Researcher: The surface this nanobody covers is a helical patch on an Enterobacteriaceae protein containing a lysozyme inhibitor LprI N-terminal domain.

The target sequence is: MKKWLFCLVGVIFSCSVLAQTEEQAQKELKRYQDMKPLAEQMLRESGKLYYAMPEAASQYQQGNIEEWKNIKKGLKQLDEQASKLGDDPLDPVYGSCIKMKNQLQDYWSNVIRDDRQFLERSRNQFKEYRMDCFDSFVFGKEQIESRKGLVILDLTK

The starting nanobody is: QVQLQESGGGLVQPGGSLRLSCAASGSTDNILYMGWYRQAPGKQREQVATITHRGTTYYADSVKGRFTISRDNAKNTVYLQMNSLKPEDTAVYYCNARYFEGDDPGVNSWGQGTQVTVSS

In silico complex, binder last:
């Protein structure tokens, strides 16, 4: 290992890194367990909204705004749930759930505009982040454990 | 609906190798993860290896370093390469897929199982 890479990866703090990694893993695990029901709720509600959006938009184009109002209410509820998770798409535990929510909002905007190009991209991104969000709360313990002490070694290979 | 077909089981000596295959068909675009479980006589079914749609892998401690799960996306097929087999690996191995059906993320499909026997 070169001196420069050693400093960048934080090897200077090797004893403190080990203590922080274990303490960080315990904090992440507690947060994972505490927030898991909220993330699961967000996942299920995002799916329900997604499947309701095409009909809501069709009704809106015909002058019936009741389903559009229901979509707006649901998206506002998702924003409130995301705020409780920390609303950070780079969050190492639940960031993909935030990305899922953001892409659902983009998809809704594109559904309303009937813009097929942006519609397909936002749909595909929502589907991918929805799967990632599911993985985070199902495999979150394993993901947290796999980052403990091994992430630095993977970077050196 | 997702249907699963396993193959590749058999009889092998201790220290030997086998490769299991599991082909998925049907509504495969919504698969969240696929993996392998095993069940020895008189025991509960236990997770062996899992691979997610992003390609992240998880292994039971008892097989880590000896077994490798992999996926061929073009064929919708997962493989379990089993090396350094031990008599305690003897079990029926089941392929599993978990997938979205509509807004429901909790749907599972199981294969019929394939017997792996590690014996002198």
């Amino acid at each position: 290992m070169k001196k420069w890479l050693f400093c960048l990866v934080g090897v200077i703090f090797s004893c403190s890194v080990l203590a922080q990694t274990e303490e960080q893993a315990q904090k992440e695990l507690k947060r994972y367990q505490d927030m898991k029901p909220l993330a699961e709720q967000m996942l299920r509600e995002s799916g329900k909204l997604y499947y309701a959006m095409p009909e809501a938009a069709s009704q809106y184009q015909q002058g019936n705004i009741e389903e559009w109002k229901n979509i707006k209410k649901g998206l506002k509820q998702l924003d409130e749930q995301a705020s409780k998770l920390g609303d950070d798409p780079l969050d190492p535990v639940y960031g993909s759930c935030i990305k899922m929510k953001n892409q659902l909002q983009d998809y809704w905007s594109n559904v309303i505009r009937d813009d097929r190009q942006f519609l397909e991209r936002s749909r595909n991104q929502f589907k991918e982040y929805r799967m990632d969000c599911f993985d985070s709360f199902v495999f979150g313990k394993e993901q947290i454990e796999s980052r403990k002490g091994l992430v630095i070694l993977d970077l050196t290979k | 609906q997702v249907q699963l077909q396993e193959s590749g089981g058999g009889l092998v000596q201790p220290g030997g190798s086998l490769r299991l295959s599991c082909a998925a068909s049907g509504s495969t675009d919504n698969i969240l993860y696929m993996g392998w479980y095993r069940q020895a006589p008189g025991k509960q079914r236990e997770q062996v290896a899992t691979i997610t749609h992003r390609g992240t892998t998880y292994y039971a401690d008892s097989v880590k370093g000896r077994f490798t799960i992999s996926r061929d996306n073009a064929k919708n097929t997962v493989y379990l390469q089993m090396n350094s087999l031990k008599p305690e690996d003897t079990a029926v191995y089941y392929c599993n897929a978990r997938y979205f059906e509509g807004d429901d993320p909790g749907v599972n499909s199981w294969g019929q199982g394939t017997q792996v026997t590690v014996s002198s």

Modeller: On that patch, target Leu43, Met131, Phe134 and Phe139 lie among charged residues such as Glu128, Arg130, Asp132 and Asp135. All structures and binding outcomes here are computed, not measured. Numbering runs sequentially along each chain, without an antibody scheme. Substitutions are always in the binder, and each variant is compared with the baseline, the best design so far.

Researcher: What does R54V+F100D do? In CDR2, Arg54 forms salt bridges with target Glu128 and Asp132; in CDR3, Phe100 rests against target Leu43, Arg130 and Met131.

Modeller: Computed binding goes down sharply, and no reliable pose emerges. Losing the charge pairing and putting a carboxylate beside hydrophobic residues could both contribute.

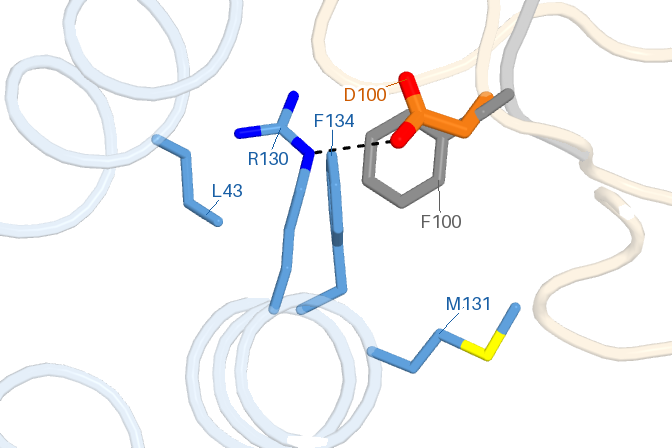
F100D is shown with target Leu43, Arg130, Met131 and Phe134, the old side chain gray, the new one orange and the target residues blue. Only one of the repeated predictions is pictured each time, with dashes for its possible hydrogen bonds; the text follows the consensus of the predictions, so the two can differ.

Researcher: And T52H+D103W? Thr52 in CDR2 touches target Asp135 and Phe139, while Asp103 in CDR3 meets target Gly47 and Lys48.

Modeller: The pair is predicted to be strongly deleterious, leaving the binder's placement uncertain. Both side chains grow, so crowding at either site is plausible.

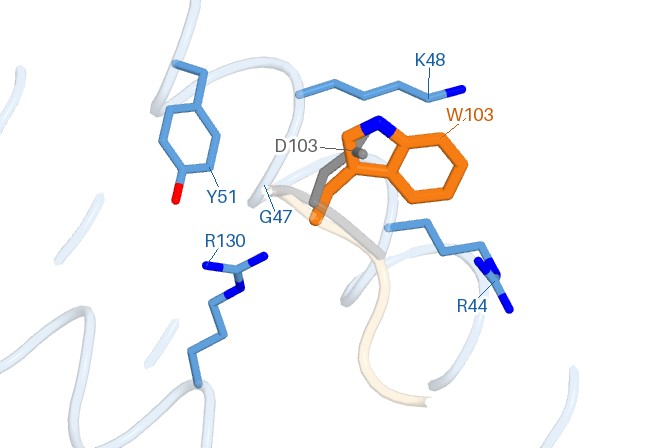
D103W appears with target Arg44, Gly47, Lys48, Tyr51 and Arg130.

Researcher: R54S+Y58F changes the salt-bridging arginine and CDR2's Tyr58, which lies against target Phe139 and Glu142. What follows?

Modeller: A large drop in computed binding, without a dependable pose. Serine cannot supply arginine's positive charge, a likely cost, though the tyrosine's hydroxyl disappears too.

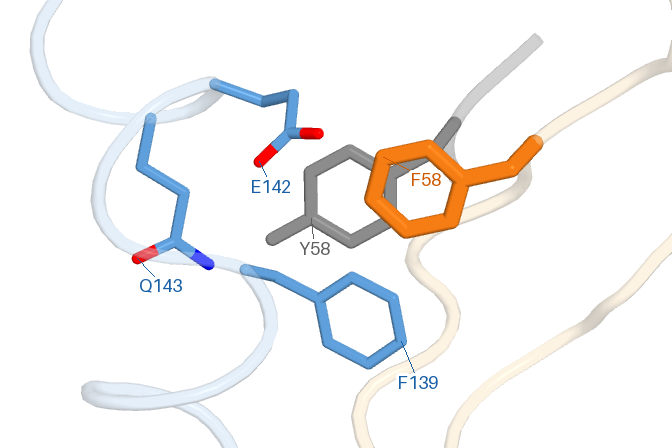
Y58F is drawn beside target Phe139, Glu142 and Gln143.

Researcher: What about Y33I+P105A? Tyr33 in CDR1 contacts target Phe134 and Phe139; Pro105 in CDR3 contacts target Leu43, Arg44 and Phe134.

Modeller: Computed binding falls steeply, and the complex cannot be modelled with confidence. Both replacements are smaller and may leave target Phe134 poorly covered.

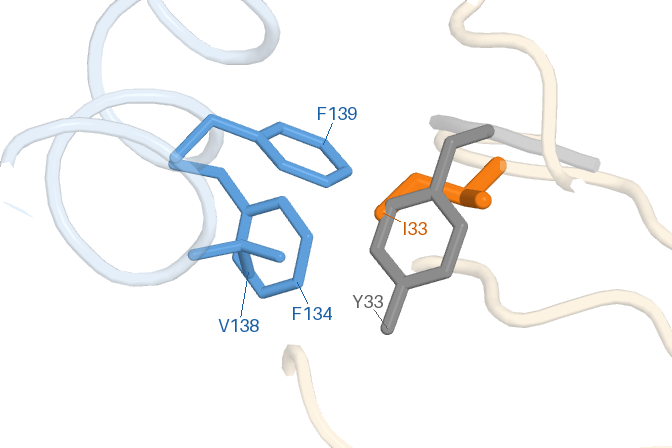
Target Phe134, Val138 and Phe139 accompany Y33I.

Researcher: How does F100P fare, replacing the ring against target Leu43, Arg130 and Met131?

Modeller: It is predicted to be deleterious. Proline reaches only target Arg130. Binder Gly102 loses its backbone hydrogen bond to that arginine, and binder Asp103 leaves target Gly47 and Lys48, although binder Arg54 gains packing against target Asp132. Proline probably reshapes the loop as well as covering less surface.

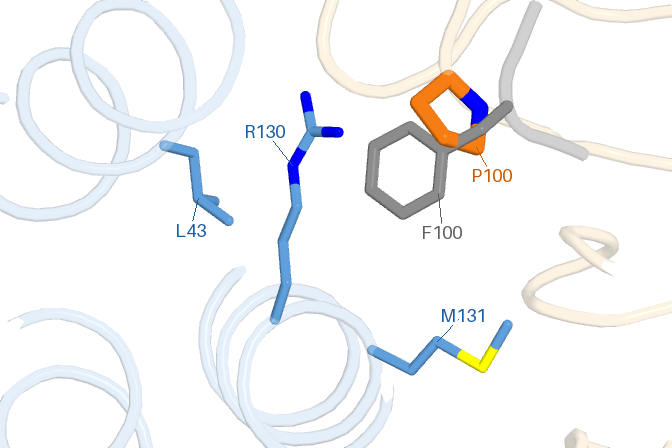
F100P is shown with target Leu43, Arg130 and Met131.

Researcher: Y33L+Y58F+P105L alters both tyrosines touching target Phe139 and the proline against target Leu43, Arg44 and Phe134. What is predicted?

Modeller: A strongly deleterious effect, with no trustworthy pose. Losing the aromatic ring at binder position 33 may matter, but this variant cannot separate the substitutions.

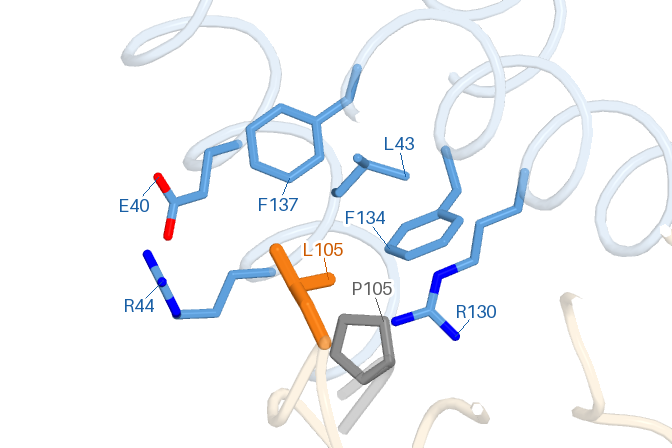
P105L appears with target Glu40, Leu43, Arg44, Arg130, Phe134 and Phe137.

Researcher: And F100L, again at the contact with target Leu43, Arg130 and Met131?

Modeller: Computed binding goes far down, and no clear pose remains. Leucine is hydrophobic too, so the site seems to need phenylalanine's size or flat shape.

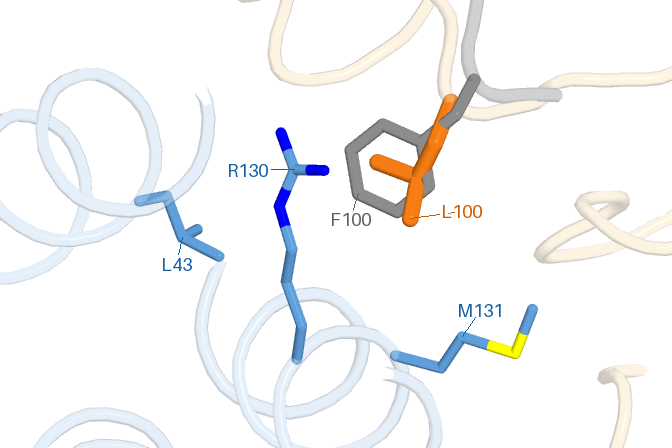
F100L is drawn beside target Leu43, Arg130 and Met131.

Researcher: What happens with Y58D, where the tyrosine meets target Phe139 and Glu142?

Modeller: Computed binding goes down. Aspartate makes no lasting contact, and binder Tyr33 and Thr50 both lose target Phe139, while binder Asp103 picks up target Arg44. The ring may support the cluster around Phe139, and target Glu142 may repel the new charge.

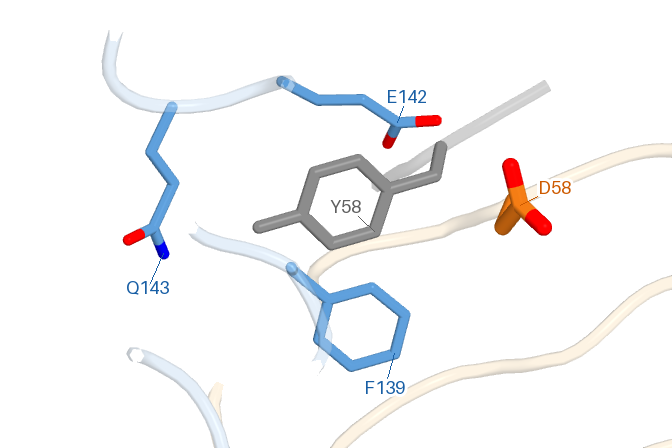
Target Phe139, Glu142 and Gln143 accompany Y58D.

Researcher: L32D+Y58R changes that same tyrosine and CDR1's Leu32, which sits on target Met131 and Phe134. How does it compare?

Modeller: It is predicted to be highly deleterious and yields no credible pose. Arginine could in principle pair with target Glu142, but burying aspartate against hydrophobic residues, or losing the tyrosine ring, probably costs more.

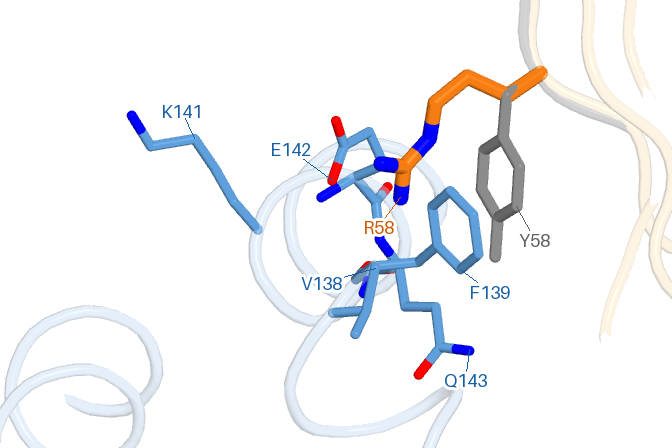
Y58R, laid onto the earlier design's pose, appears with target Val138, Phe139, Lys141, Glu142 and Gln143.

Researcher: What about T52I+V107A? Thr52 touches target Asp135 and Phe139; Val107 in CDR3 has no consistent target contact.

Modeller: Computed binding goes up, making this the baseline. Ile52 keeps the same partners, and Ala107 still makes no steady contact. Binder His53 gains a hydrogen bond to target Glu128 and a backbone one to Asp135, losing its bond to Asp132; binder Asp103 loses target Lys48. Isoleucine may suit the Phe139 ring, but neither substitution is isolated.

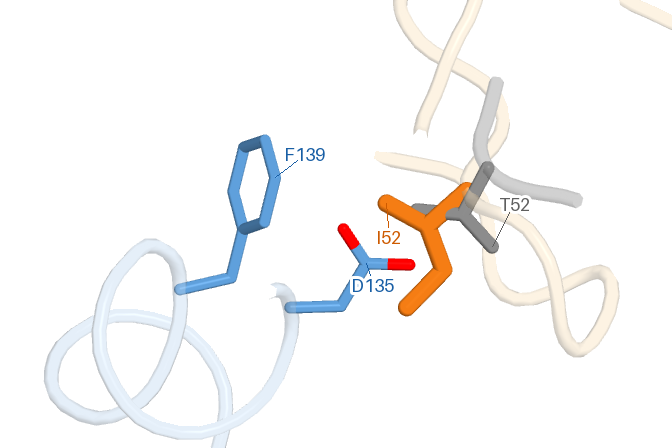
T52I is shown with target Asp135 and Phe139.

Researcher: From there, what does Y58I+F100L+D103G do? Tyr58 and Phe100 cover target Phe139 and Met131 respectively, and Asp103 now meets target Gly47 and Tyr51.

Modeller: Computed binding drops sharply, with the pose unresolved. F100L alone has a similar effect on the starting design, so it could suffice here.

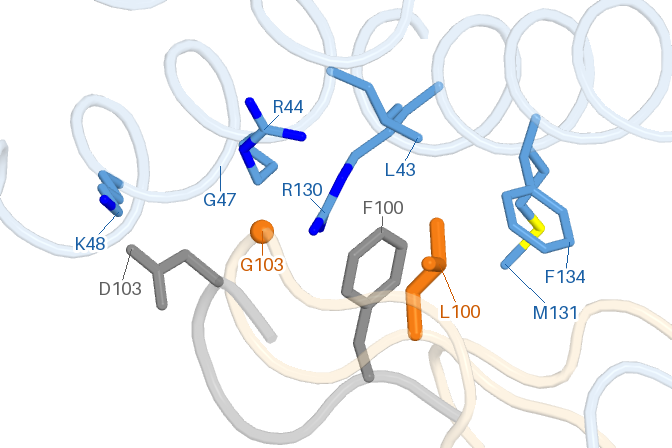
D103G+F100L appears with target Leu43, Arg44, Gly47, Lys48, Arg130, Met131 and Phe134.

Researcher: And Y33A+E101Y+D104V? Tyr33 contacts target Phe134 and Phe139; in CDR3, Glu101 has no regular partner and Asp104 only grazes target Arg130.

Modeller: The combination is predicted to be strongly deleterious, and the binder finds no settled position. A gap left by the tyrosine ring is plausible, although the other substitutions could disturb CDR3.

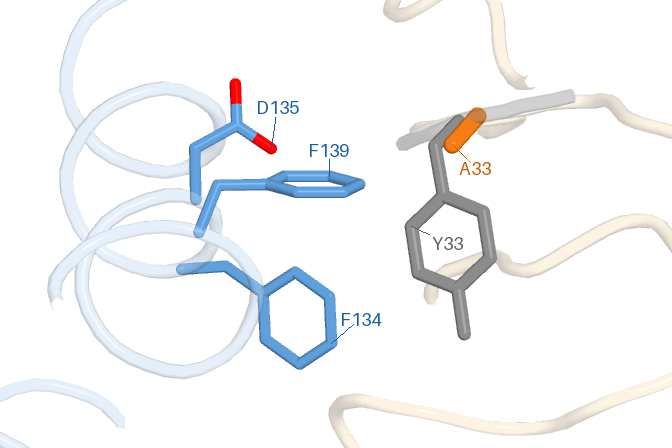
Y33A is drawn beside target Phe134, Asp135 and Phe139.

Researcher: How does L32I fare, at the contact with target Met131 and Phe134?

Modeller: It is predicted to be beneficial and joins the baseline. Isoleucine touches the same residues, while binder Gly102 loses a backbone hydrogen bond to target Tyr51. These contacts do not explain the gain.

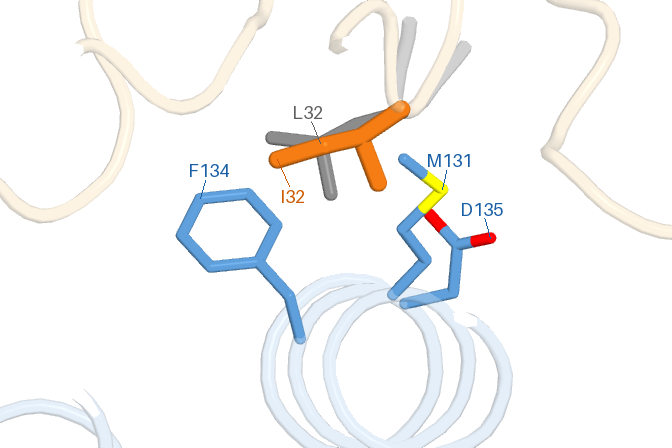
Target Met131, Phe134 and Asp135 accompany L32I.

Researcher: What about Y33F, on the ring against target Phe134 and Phe139?

Modeller: The prediction is about neutral, so the baseline keeps tyrosine. Phenylalanine retains those partners and adds target Val138, suggesting that the hydroxyl is dispensable.

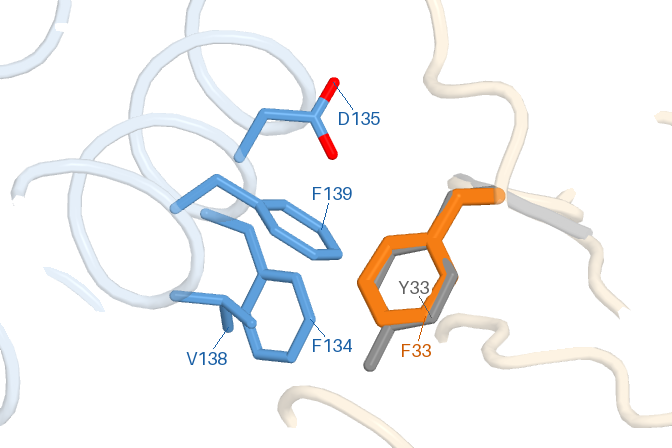
Y33F is shown with target Phe134, Asp135, Val138 and Phe139.

Researcher: I32L+Y58F changes Ile32, on target Met131 and Phe134, and Tyr58, on target Phe139 and Glu142. What results?

Modeller: Computed binding goes down. Both positions keep their partners, and Phe58 adds target Gln143. Binder His53 gains contacts with target Glu128 and Asp132, and binder Gly102 regains its bond to target Tyr51, but binder Pro105 loses target Arg44. Undoing L32I may explain the decline, leaving the effect of Y58F uncertain.

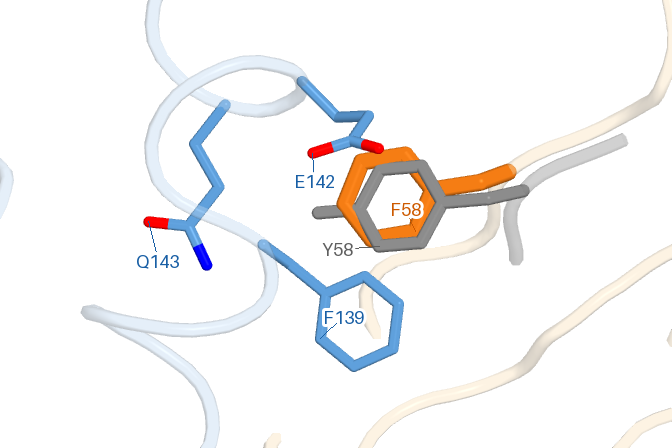
Y58F appears with target Phe139, Glu142 and Gln143.

Researcher: And D29G+Y33G+G102A? Asp29 in CDR1 brushes target Met131, Tyr33 lies against target Phe134 and Phe139, and Gly102 lightly contacts target Tyr51 and Arg130.

Modeller: Computed binding falls a long way, with no convincing pose. Ring removal is again a likely cause, though adding and removing glycines may also alter both loops.

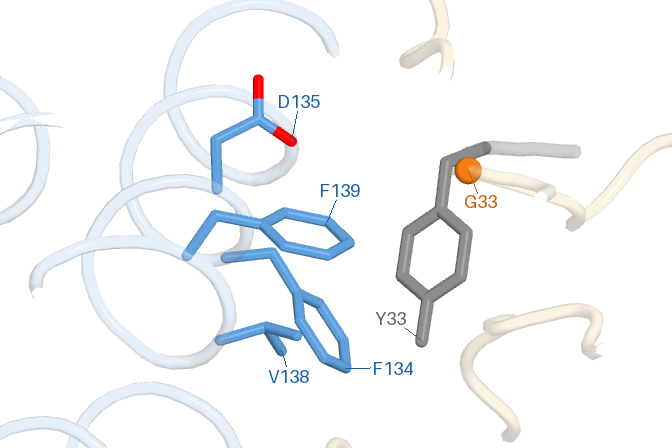
Y33G is drawn beside target Phe134, Asp135, Val138 and Phe139.

Researcher: What does Y33F+I52T+P105L do? Tyr33 meets target Phe134 and Phe139, Ile52 meets target Asp135 and Phe139, and Pro105 now touches only target Arg44.

Modeller: It is predicted to be beneficial and becomes the baseline. Leu105 spans target Glu40, Leu43, Arg44 and Phe134; Phe33 adds target Val138; Thr52 keeps only target Asp135. Binder His53 regains its hydrogen bond to target Asp132 and loses the backbone bond to Asp135, while binder Arg54 loses packing against target Asp132. Leucine's longer reach may help, but the credit belongs to the combination.

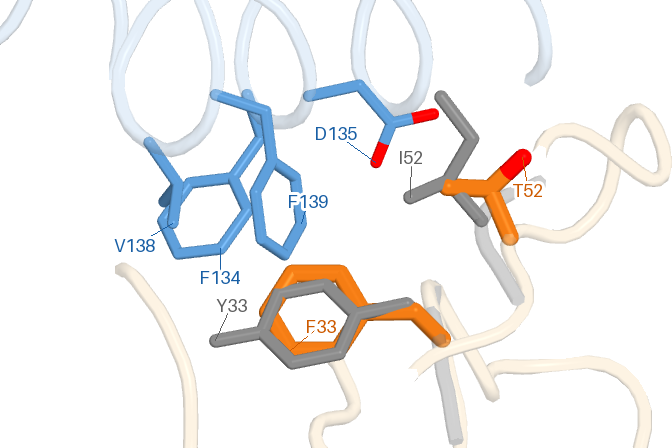
Y33F+I52T is shown with target Phe134, Asp135, Val138 and Phe139.

Researcher: Which design is best overall?

Modeller: That one, carrying L32I+Y33F+P105L+V107A, with computed binding far above that of the starting nanobody.

Its sequence is: QVQLQESGGGLVQPGGSLRLSCAASGSTDNIIFMGWYRQAPGKQREQVATITHRGTTYYADSVKGRFTISRDNAKNTVYLQMNSLKPEDTAVYYCNARYFEGDDLGANSWGQGTQVTVSS

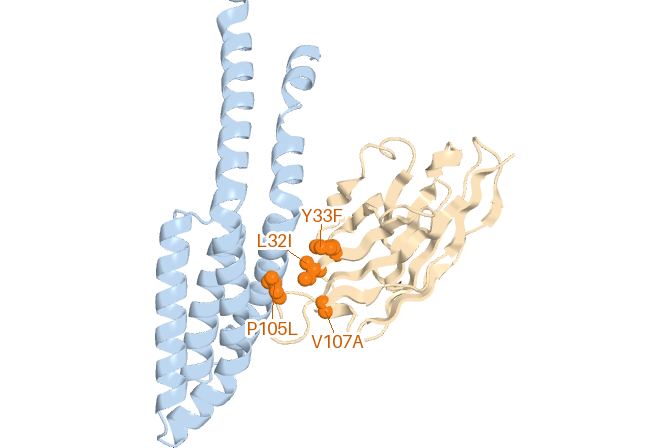
The whole final complex has the target in pale blue and the binder in pale orange, with side chains that differ from the start as orange spheres.

Researcher: What does this target want from a binder?

Modeller: The predictions favor well-fitted hydrophobic side chains over target Met131, Phe134 and Phe139. On the binder, that means isoleucine at 32, an aromatic ring at 33 and phenylalanine at 100. Binder Tyr58 covers target Phe139 and, in the final design, hydrogen-bonds to target Gln143. Binder Thr50 and Arg98, never varied, add packing, and Leu105 extends coverage toward target Glu40 and Leu43 in the best combination. Threonine and isoleucine both appear workable at 52.

The target's acidic Glu128, Asp132 and Asp135 are met by binder Arg54's positive charge and His53's hydrogen bonds. The predictions disfavor leucine or proline at 100 and aspartate at 58. They also disfavor removing Arg54, losing the ring at 33, placing aspartate at 32, or pairing histidine at 52 with tryptophan at 103, though that evidence comes only from combined substitutions.